Engineer: The target is calpastatin from Prevotellaceae: MNENEYNLQRFVDAQETEYATALSEIRSGGKRSHWIWYIFPQQKGLGHSYNSEYYGLDGTGEARAYLAHPLLGARLREISAALLKHKGRTTIRRLMGSQIDVLKLRTCMQLFDSISPGDIFAEVLDAFFNAKEE
The starting antibody Fv, with heavy (HC) and light (LC) chains each numbered sequentially, is: VH: EVQLVESGGGLVQPGGSLRLSCAASGFSVSRVIIHWVRQAPGKGLEWVARILAAQSSTRYADSVKGRFTISADTSKNTAYLQMNSLRAEDTAVYYCAKNNERTDSEAFLVWGQGTLVTVSS VL: DIQMTQSPSSLSASVGDRVTITCRASQDISNVFGEALAWYQQKPGKAPKLLIYWASTLQSGVPSRFSGSGSGTDFTLTISSLQPEDFATYYCQQTRSLPFTFGQGTKVEIK

Predicted complex (target, then binder):
Amino acid sequence: MNENEYNLQRFVDAQETEYATALSEIRSGGKRSHWIWYIFPQQKGLGHSYNSEYYGLDGTGEARAYLAHPLLGARLREISAALLKHKGRTTIRRLMGSQIDVLKLRTCMQLFDSISPGDIFAEVLDAFFNAKEE
Amino acid sequence: EVQLVESGGGLVQPGGSLRLSCAASGFSVSRVIIHWVRQAPGKGLEWVARILAAQSSTRYADSVKGRFTISADTSKNTAYLQMNSLRAEDTAVYYCAKNNERTDSEAFLVWGQGTLVTVSS
Amino acid sequence: DIQMTQSPSSLSASVGDRVTITCRASQDISNVFGEALAWYQQKPGKAPKLLIYWASTLQSGVPSRFSGSGSGTDFTLTISSLQPEDFATYYCQQTRSLPFTFGQGTKVEIK
């Protein structure tokens, strides 16, 4: 198991208090608190803030380990499915609450689509990022 | 109240050493990145170093690499800048600074008041 | 390293004037999240104060007469109606990559 090569526990710990809130906010139409980095993880190197560095994934190797993790992978798919239930009913801008969080979601979905093509991540990209602007 | 307070500046001879402190209050240094920025008298701002204490990750400007060491003591909620082999061009007011951890901007929201380091014979 | 060049180095203006300061990066400082540029105000003897981040986002508590614009390599700070308390030196900063670098500053003097 490659989970011990990466500190995936940092995500498990952050999500213990934040995942239910994040899922509930997405399901209810997108009012949010501060959780994007540990719910929709980013590849390391895209920013230089604490959250960008500490919760940044170490390349595609850690992204694969994250997705293979029985809790983290299941949650990523679950909250992605919750986003898709809004397809055609609202914009991703309204769901995410800010343009920066829209872009973070996009980069997260692109990363996981790159390591798991034909998965739910491609569906999120098609539903919200290939549609015309609103 | 979120604050950063620098201390430890003073007059030192070339080749000497000095340790600056950046005491934090209202947040934990283990939850942020602390930066040091300096400003020579009458001059602009120069980034010097930063520490991500949670991962023991440090970065330095080329002008200070090998001479300065940034560190943190989380039990004292304080970051440090150990300055060795000091040169006249290191004379400056030294600020510690941090971003707003609630945003993704790396811009420096919180600054200390600064501490003056003078390197002179 | 990314070099930041400000223009002008200094200016004098009257209260109520529109003031424009420009900042040029030696290379594109955008990333996937936006423009990695900040503006600071510094008064004598004080630490810099953040005015604008992501090139155009006004920091909370900063008066709305301050605005920022630009993309890529060319950025502008505008003060729409200069006030007496705006006498200061202004710095741009790129945060695209370490080392973070600052412009040399623009001193604004009130006539």

Analyst: Every structure and every effect on binding here comes from a computational prediction of the interface, not a measurement.

Engineer: How do you rate LC Phe100→Leu, given that the phenylalanine rests against target His48?

Analyst: Neutral, by prediction, so the starting design stays. Leucine makes no steady target contact, while HC Glu101 gains hydrogen bonds to the backbone of target Tyr50 and Asn51, which may offset the loss.

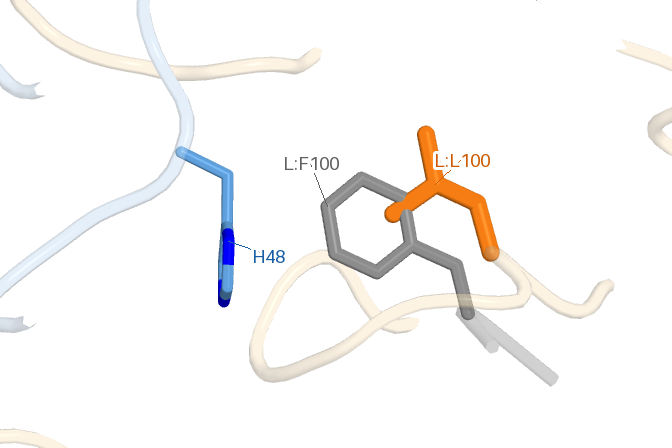
LC Phe100→Leu beside target His48, with the old side chain gray, the new one orange and the target blue. Throughout, dashed lines are the polar contacts of just the one model drawn; the text goes by what most predictions agree on, which may be fewer bonds.

Engineer: HC Arg31 grazes target Tyr50, HC Arg102 lies against target His34, and HC Asp104 hydrogen-bonds to target Trp37 and salt-bridges to target Lys104. If we make HC Arg31→Lys, Arg102→Glu and Asp104→Ser, do we lose affinity?

Analyst: No, we are predicted to gain it, making this the best design so far. HC Lys31 stays peripheral, and HC Glu102 hydrogen-bonds to target His34. HC Ser104 leaves target Trp37 and trades the salt bridge for a hydrogen bond, while HC Glu101 adds bonds to target Ser49 and Tyr50. Better polar pairing may be responsible, but no single change can take the credit.

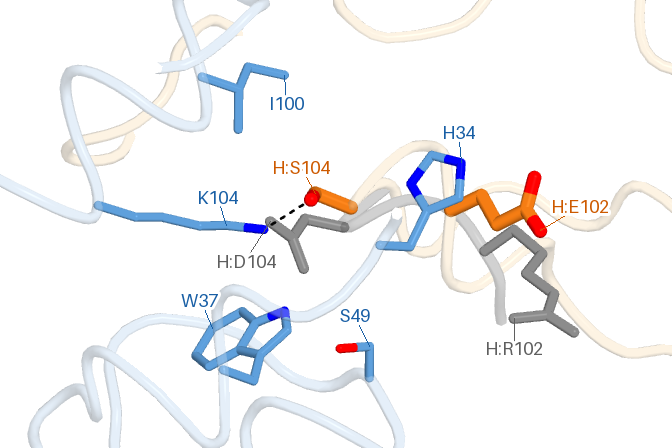
HC Asp104→Ser and Arg102→Glu with target His34, Trp37 and Lys104.

Engineer: LC Gly34 has no steady target contact. Would an LC Gly34→Tyr mutant lose grip?

Analyst: No, its predicted grip tightens, and the change carries forward. The ring meets target Ile100, plausibly covering a hydrophobic surface that glycine cannot reach. Elsewhere, HC Gln55 and Ser104 gain contacts as HC Glu101 loses its recent ones.

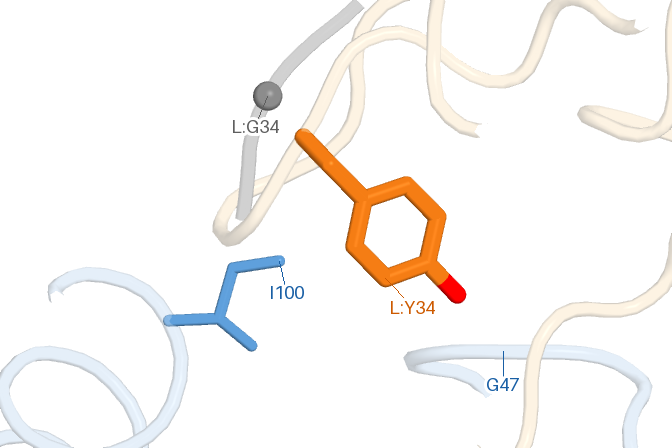
LC Gly34→Tyr with target Gly47 and Ile100.

Engineer: LC Phe33 nestles among target Leu46, Leu103, Lys104 and Thr107. Explain whether LC Phe33→Met gains or loses affinity against the best design so far.

Analyst: It loses predicted affinity, so phenylalanine stays. Methionine keeps target Leu46 and Lys104 and reaches Ile100, but gives up Leu103 and Thr107. A flexible chain probably fills this patch less well than a flat ring.

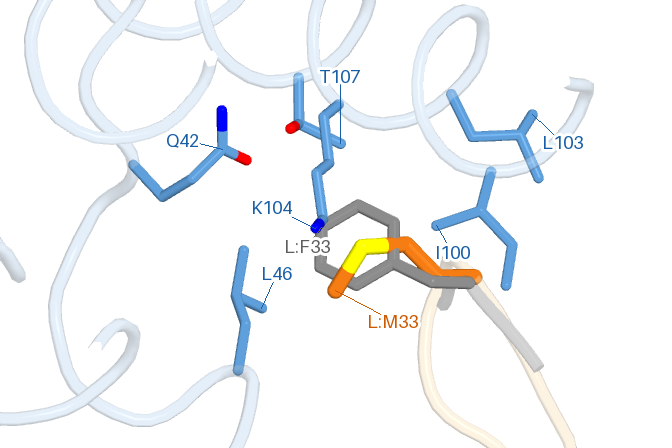
LC Phe33→Met with target Leu46, Ile100, Leu103, Lys104 and Thr107.

Engineer: Rate HC Ile33→Pro, where the isoleucine contacts target Ser49 and Tyr50.

Analyst: Very harmful, the prediction says. Proline keeps only target Tyr50, and the binder shifts. Some contacts form elsewhere, but HC Leu52, Ala54 and Gln55 lose contacts with target Glu53 and Tyr54. Proline's short ring and constrained backbone may undermine how that loop sits.

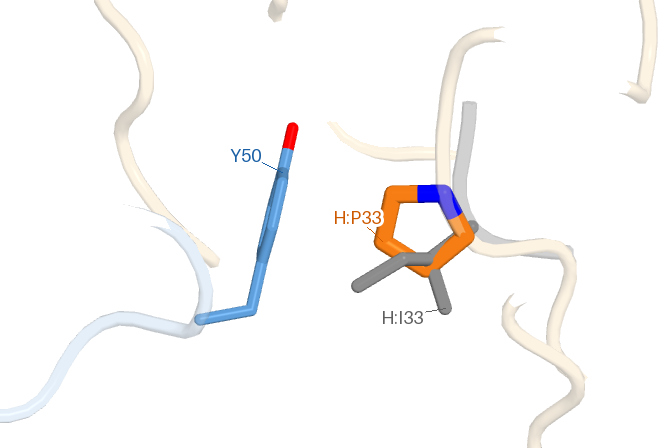
HC Ile33→Pro near target Tyr50, with the old binder laid onto the new pose.

Engineer: HC Ala54 sits against target Tyr54. If we make HC Ala54→Ser, do we lose affinity?

Analyst: Yes, computed affinity falls. Serine still meets that tyrosine, but HC Gln55 loses its bond to the tyrosine's backbone, and HC Ser104 leaves target Trp37. A hydroxyl may suit this aromatic neighbour less than a plain methyl does.

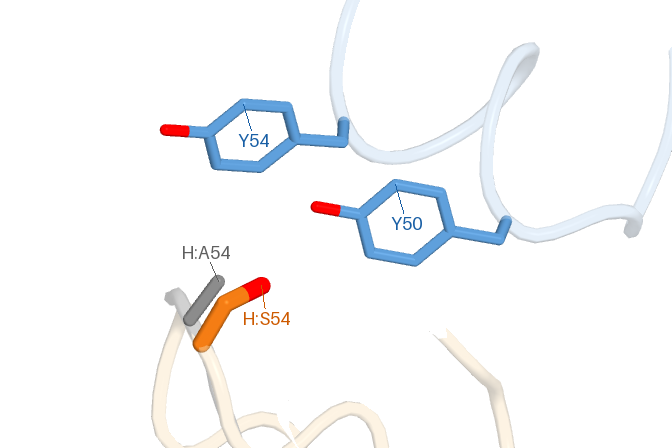
HC Ala54→Ser with target Tyr50 and Tyr54.

Engineer: LC Ser97 only brushes target His48. Would LC Ser97→Thr loosen the grip?

Analyst: No, the modelled grip stays about the same, and serine is retained. Threonine is just as marginal, so its extra methyl probably adds little. HC Gln55 loses its bond to target Tyr54 here too, at no evident cost.

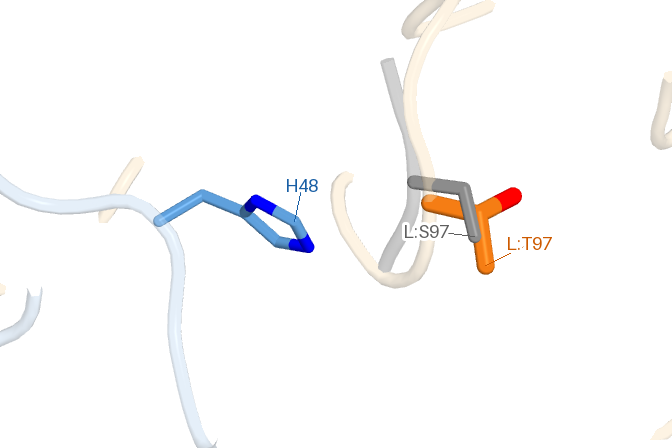
LC Ser97→Thr beside target His48.

Engineer: HC Leu52 contacts target Tyr50 and Glu53, HC Ser105 grazes target Ser49, and LC Phe33 fills the patch around target Leu103. Does combining HC Leu52→Met, HC Ser105→Gly and LC Phe33→Ser gain or lose affinity?

Analyst: It is predicted to lose a great deal. HC Met52 adds target Tyr54 and HC Gly105 stays marginal, but LC Ser33 hardly reaches its patch. Losing the ring is a likely cause, although other contacts rearrange and the three changes cannot be separated.

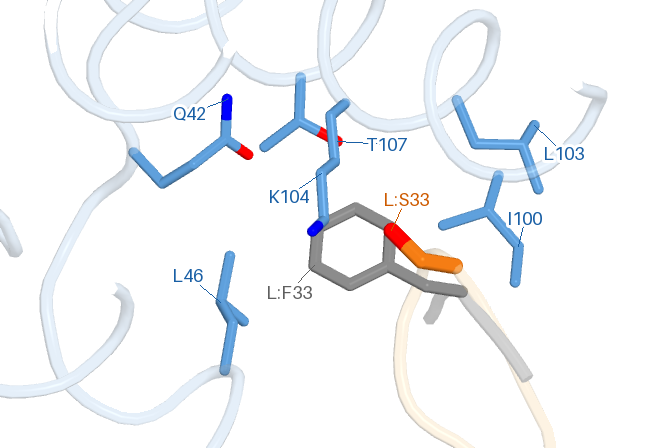
LC Phe33→Ser with target Leu46, Ile100, Leu103 and Lys104.

Engineer: Rate LC Phe33→Leu, replacing that ring against target Leu46, Leu103, Lys104 and Thr107.

Analyst: Harmful to predicted binding, most likely. Leucine keeps the others but misses target Thr107, and a new bond from HC Ser104 to target Trp37 does not compensate. Hydrophobicity alone seems insufficient without the ring's shape.

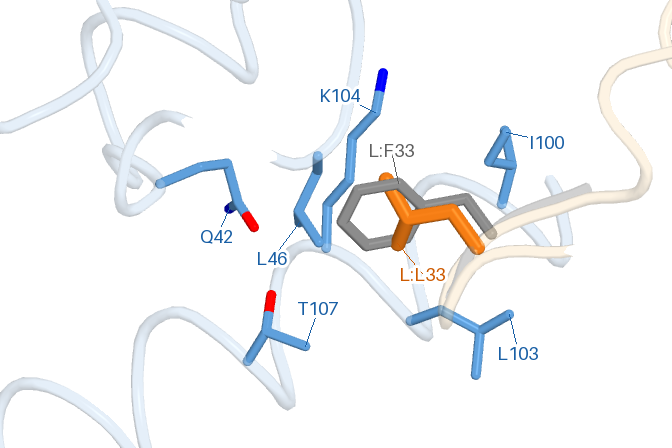
LC Phe33→Leu with target Leu46, Leu103, Lys104 and Thr107.

Engineer: HC Glu106 lies along target His48 and Ser49, hydrogen-bonding to the histidine's backbone. If we make HC Glu106→Leu, do we lose affinity?

Analyst: Yes, predicted affinity falls sharply. The binder cannot be placed reliably, so its new contacts are unknown. Leucine's side chain cannot accept that hydrogen bond, which suggests the glutamate is a polar anchor.

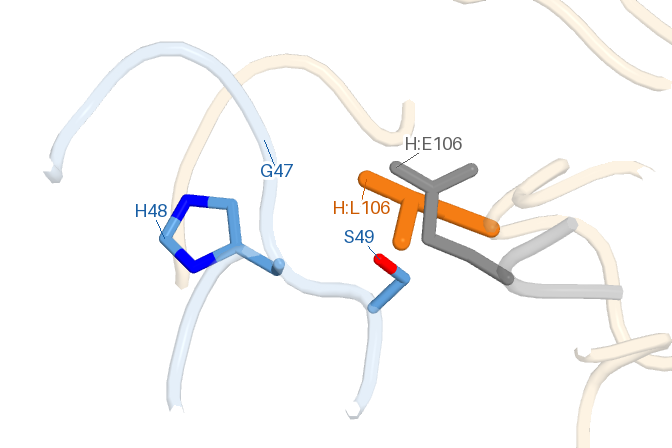
HC Glu106→Leu with target Gly47, His48 and Ser49.

Engineer: HC Asn99 scarcely reaches target Ser49 and Tyr50. Would an HC Asn99→Glu mutant lose grip?

Analyst: No, its grip is expected to tighten, and it becomes the best design so far. Glutamate presses against target Ser49 and hydrogen-bonds to the backbone of target Tyr50. Its extra reach apparently outweighs the contacts that HC Ile33 and Ser104 lose with target Ser49.

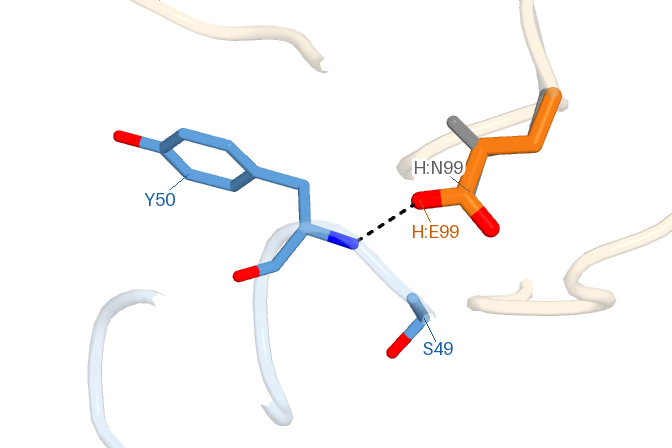
HC Asn99→Glu with target Ser49 and Tyr50.

Engineer: LC Thr95 skims target His48. Explain whether LC Thr95→Ile gains or loses affinity.

Analyst: Neither; predicted affinity is roughly conserved, so threonine stays. Isoleucine also only skims the histidine, probably too lightly for its chemistry to matter.

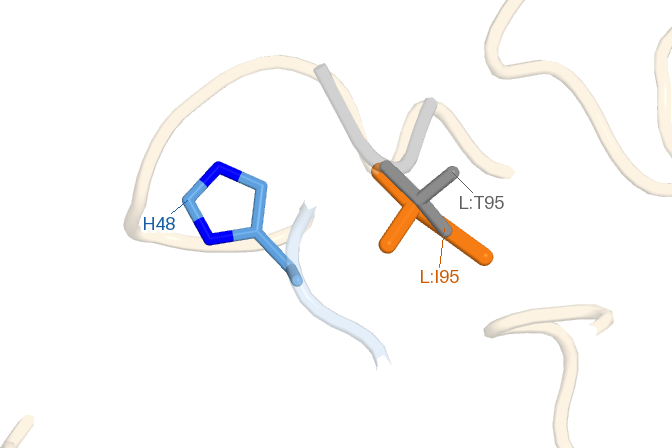
LC Thr95→Ile beside target His48.

Engineer: Rate HC Glu99→Trp, replacing the glutamate that meets target Ser49 and bonds to target Tyr50.

Analyst: Harmful, as computed. Tryptophan leans on target His48 and Ser49 but lacks the backbone bond, and HC Glu106 loses contact with target Ser49. Bulk seems a poor substitute for a well-placed hydrogen-bond acceptor.

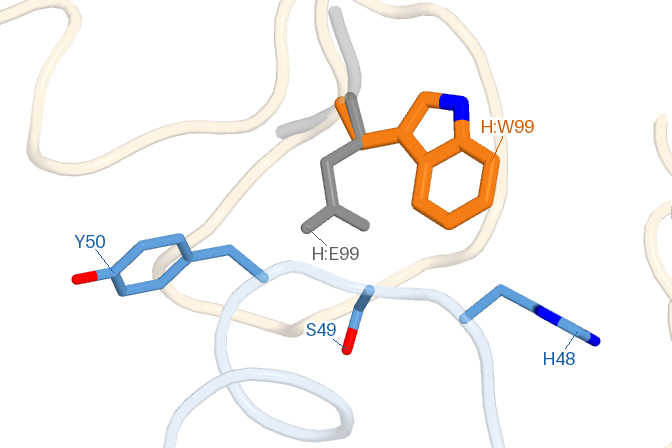
HC Glu99→Trp with target His48, Ser49 and Tyr50.

Engineer: HC Val32 grazes target Tyr50, HC Arg50 salt-bridges to target Glu53, and HC Glu102 contacts target His34. If we make HC Val32→Met, Arg50→Lys and Glu102→His, do we lose affinity?

Analyst: No, modelled affinity holds about level, and the best design so far stands. HC Met32 remains peripheral, HC Lys50 preserves the salt bridge, and HC His102 only brushes target His34. Keeping the charge pair may matter more than that histidine contact.

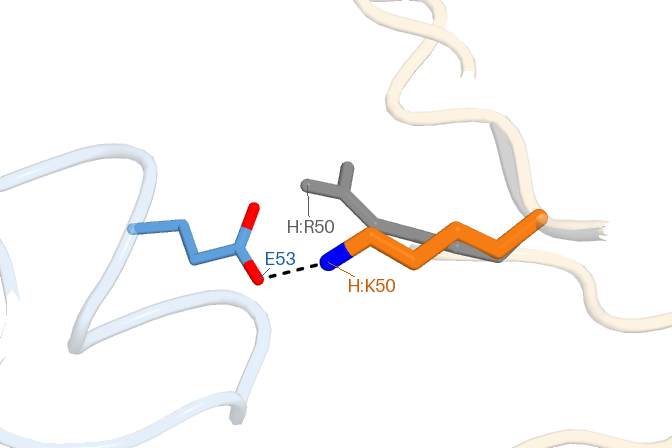
HC Arg50→Lys with target Glu53.

Engineer: HC Val32 is at the edge of target Tyr50, HC Ser104 now hydrogen-bonds to target Asn51, and LC Phe33 occupies its usual patch. Would HC Val32→Tyr, HC Ser104→Tyr and LC Phe33→Trp together lose grip?

Analyst: Yes, the predicted grip loosens. HC Tyr32 stays marginal. HC Tyr104 loses the bond to target Asn51 but lies against target Trp37, Tyr50 and Asn51, with a backbone bond to Ser49. LC Trp33 adds target Gln42 and hydrogen-bonds to target Thr107. These richer contacts do not explain the loss, and no one change can be blamed.

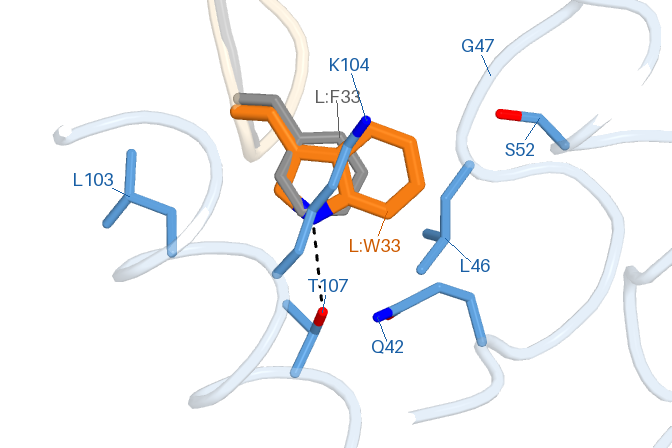
LC Phe33→Trp with target Gln42, Leu46, Leu103, Lys104 and Thr107.

Engineer: LC Phe33 touches target Lys104 as well as Leu46, Leu103 and Thr107. Does LC Phe33→Glu gain or lose affinity?

Analyst: It loses heavily in the prediction. Glutamate forms a salt bridge with target Lys104 but abandons Leu46 and Thr107. That pairing probably cannot repay losing the ring and putting a charge on a largely hydrophobic surface.

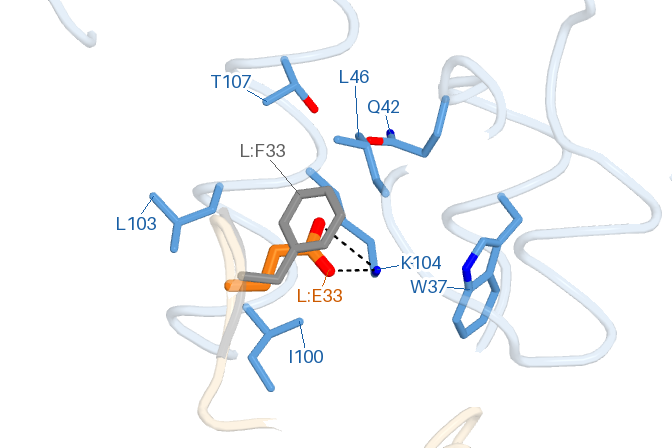
LC Phe33→Glu with target Leu46, Leu103, Lys104 and Thr107.

Engineer: Rate HC Ile33→Gly, with the isoleucine now against target Tyr50 and Glu53.

Analyst: Very harmful to expected binding. Glycine hardly reaches target Tyr50, and HC Gln55 loses its bond to target Tyr54, though HC Arg50 gains one to target His48. As with proline, isoleucine's hydrophobic bulk appears to be missed.

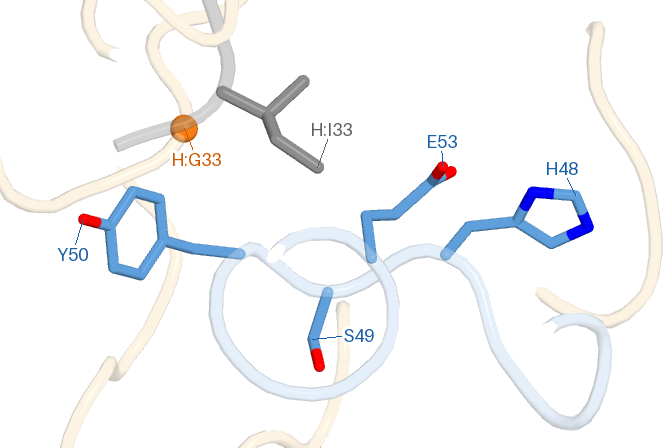
HC Ile33→Gly with target His48, Ser49, Tyr50 and Glu53.

Engineer: Which design is best overall?

Analyst: The one carrying HC Arg31→Lys, Asn99→Glu, Arg102→Glu and Asp104→Ser with LC Gly34→Tyr. It is predicted to bind far better than the start, with a confidently modelled interface. Its sequence is: VH: EVQLVESGGGLVQPGGSLRLSCAASGFSVSKVIIHWVRQAPGKGLEWVARILAAQSSTRYADSVKGRFTISADTSKNTAYLQMNSLRAEDTAVYYCAKENEETSSEAFLVWGQGTLVTVSS VL: DIQMTQSPSSLSASVGDRVTITCRASQDISNVFYEALAWYQQKPGKAPKLLIYWASTLQSGVPSRFSGSGSGTDFTLTISSLQPEDFATYYCQQTRSLPFTFGQGTKVEIK

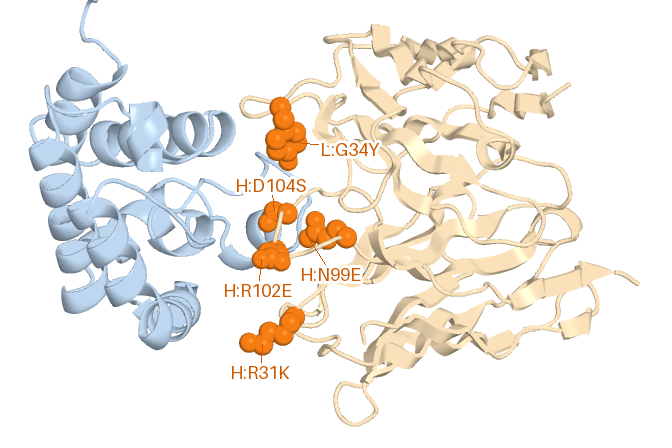
The whole final complex, with the target pale blue, the binder pale orange and the side chains that differ from the start as orange spheres.

Engineer: What does this target want from a binder?

Analyst: The predictions favor aromatic cover for the target's hydrophobic patch: LC Phe33 against target Leu46, Leu103, Lys104 and Thr107, and LC Tyr34 and Trp54 against target Ile100. Along target His48 to Tyr50, they favor long hydrogen-bond acceptors that reach the backbone, namely HC Glu99 and Glu106. Around target Tyr50, Glu53 and Tyr54, they favor nonpolar support from HC Ile33 and Ala54, alongside HC Leu52 and a positive charge at HC position 50.

They tolerate the changes tried at LC positions 95, 97 and 100 without rewarding them. They disfavor replacing LC Phe33, especially with a polar or charged residue, putting glycine or proline at HC position 33, adding a hydroxyl at HC position 54, or exchanging either anchoring glutamate for a hydrophobic side chain.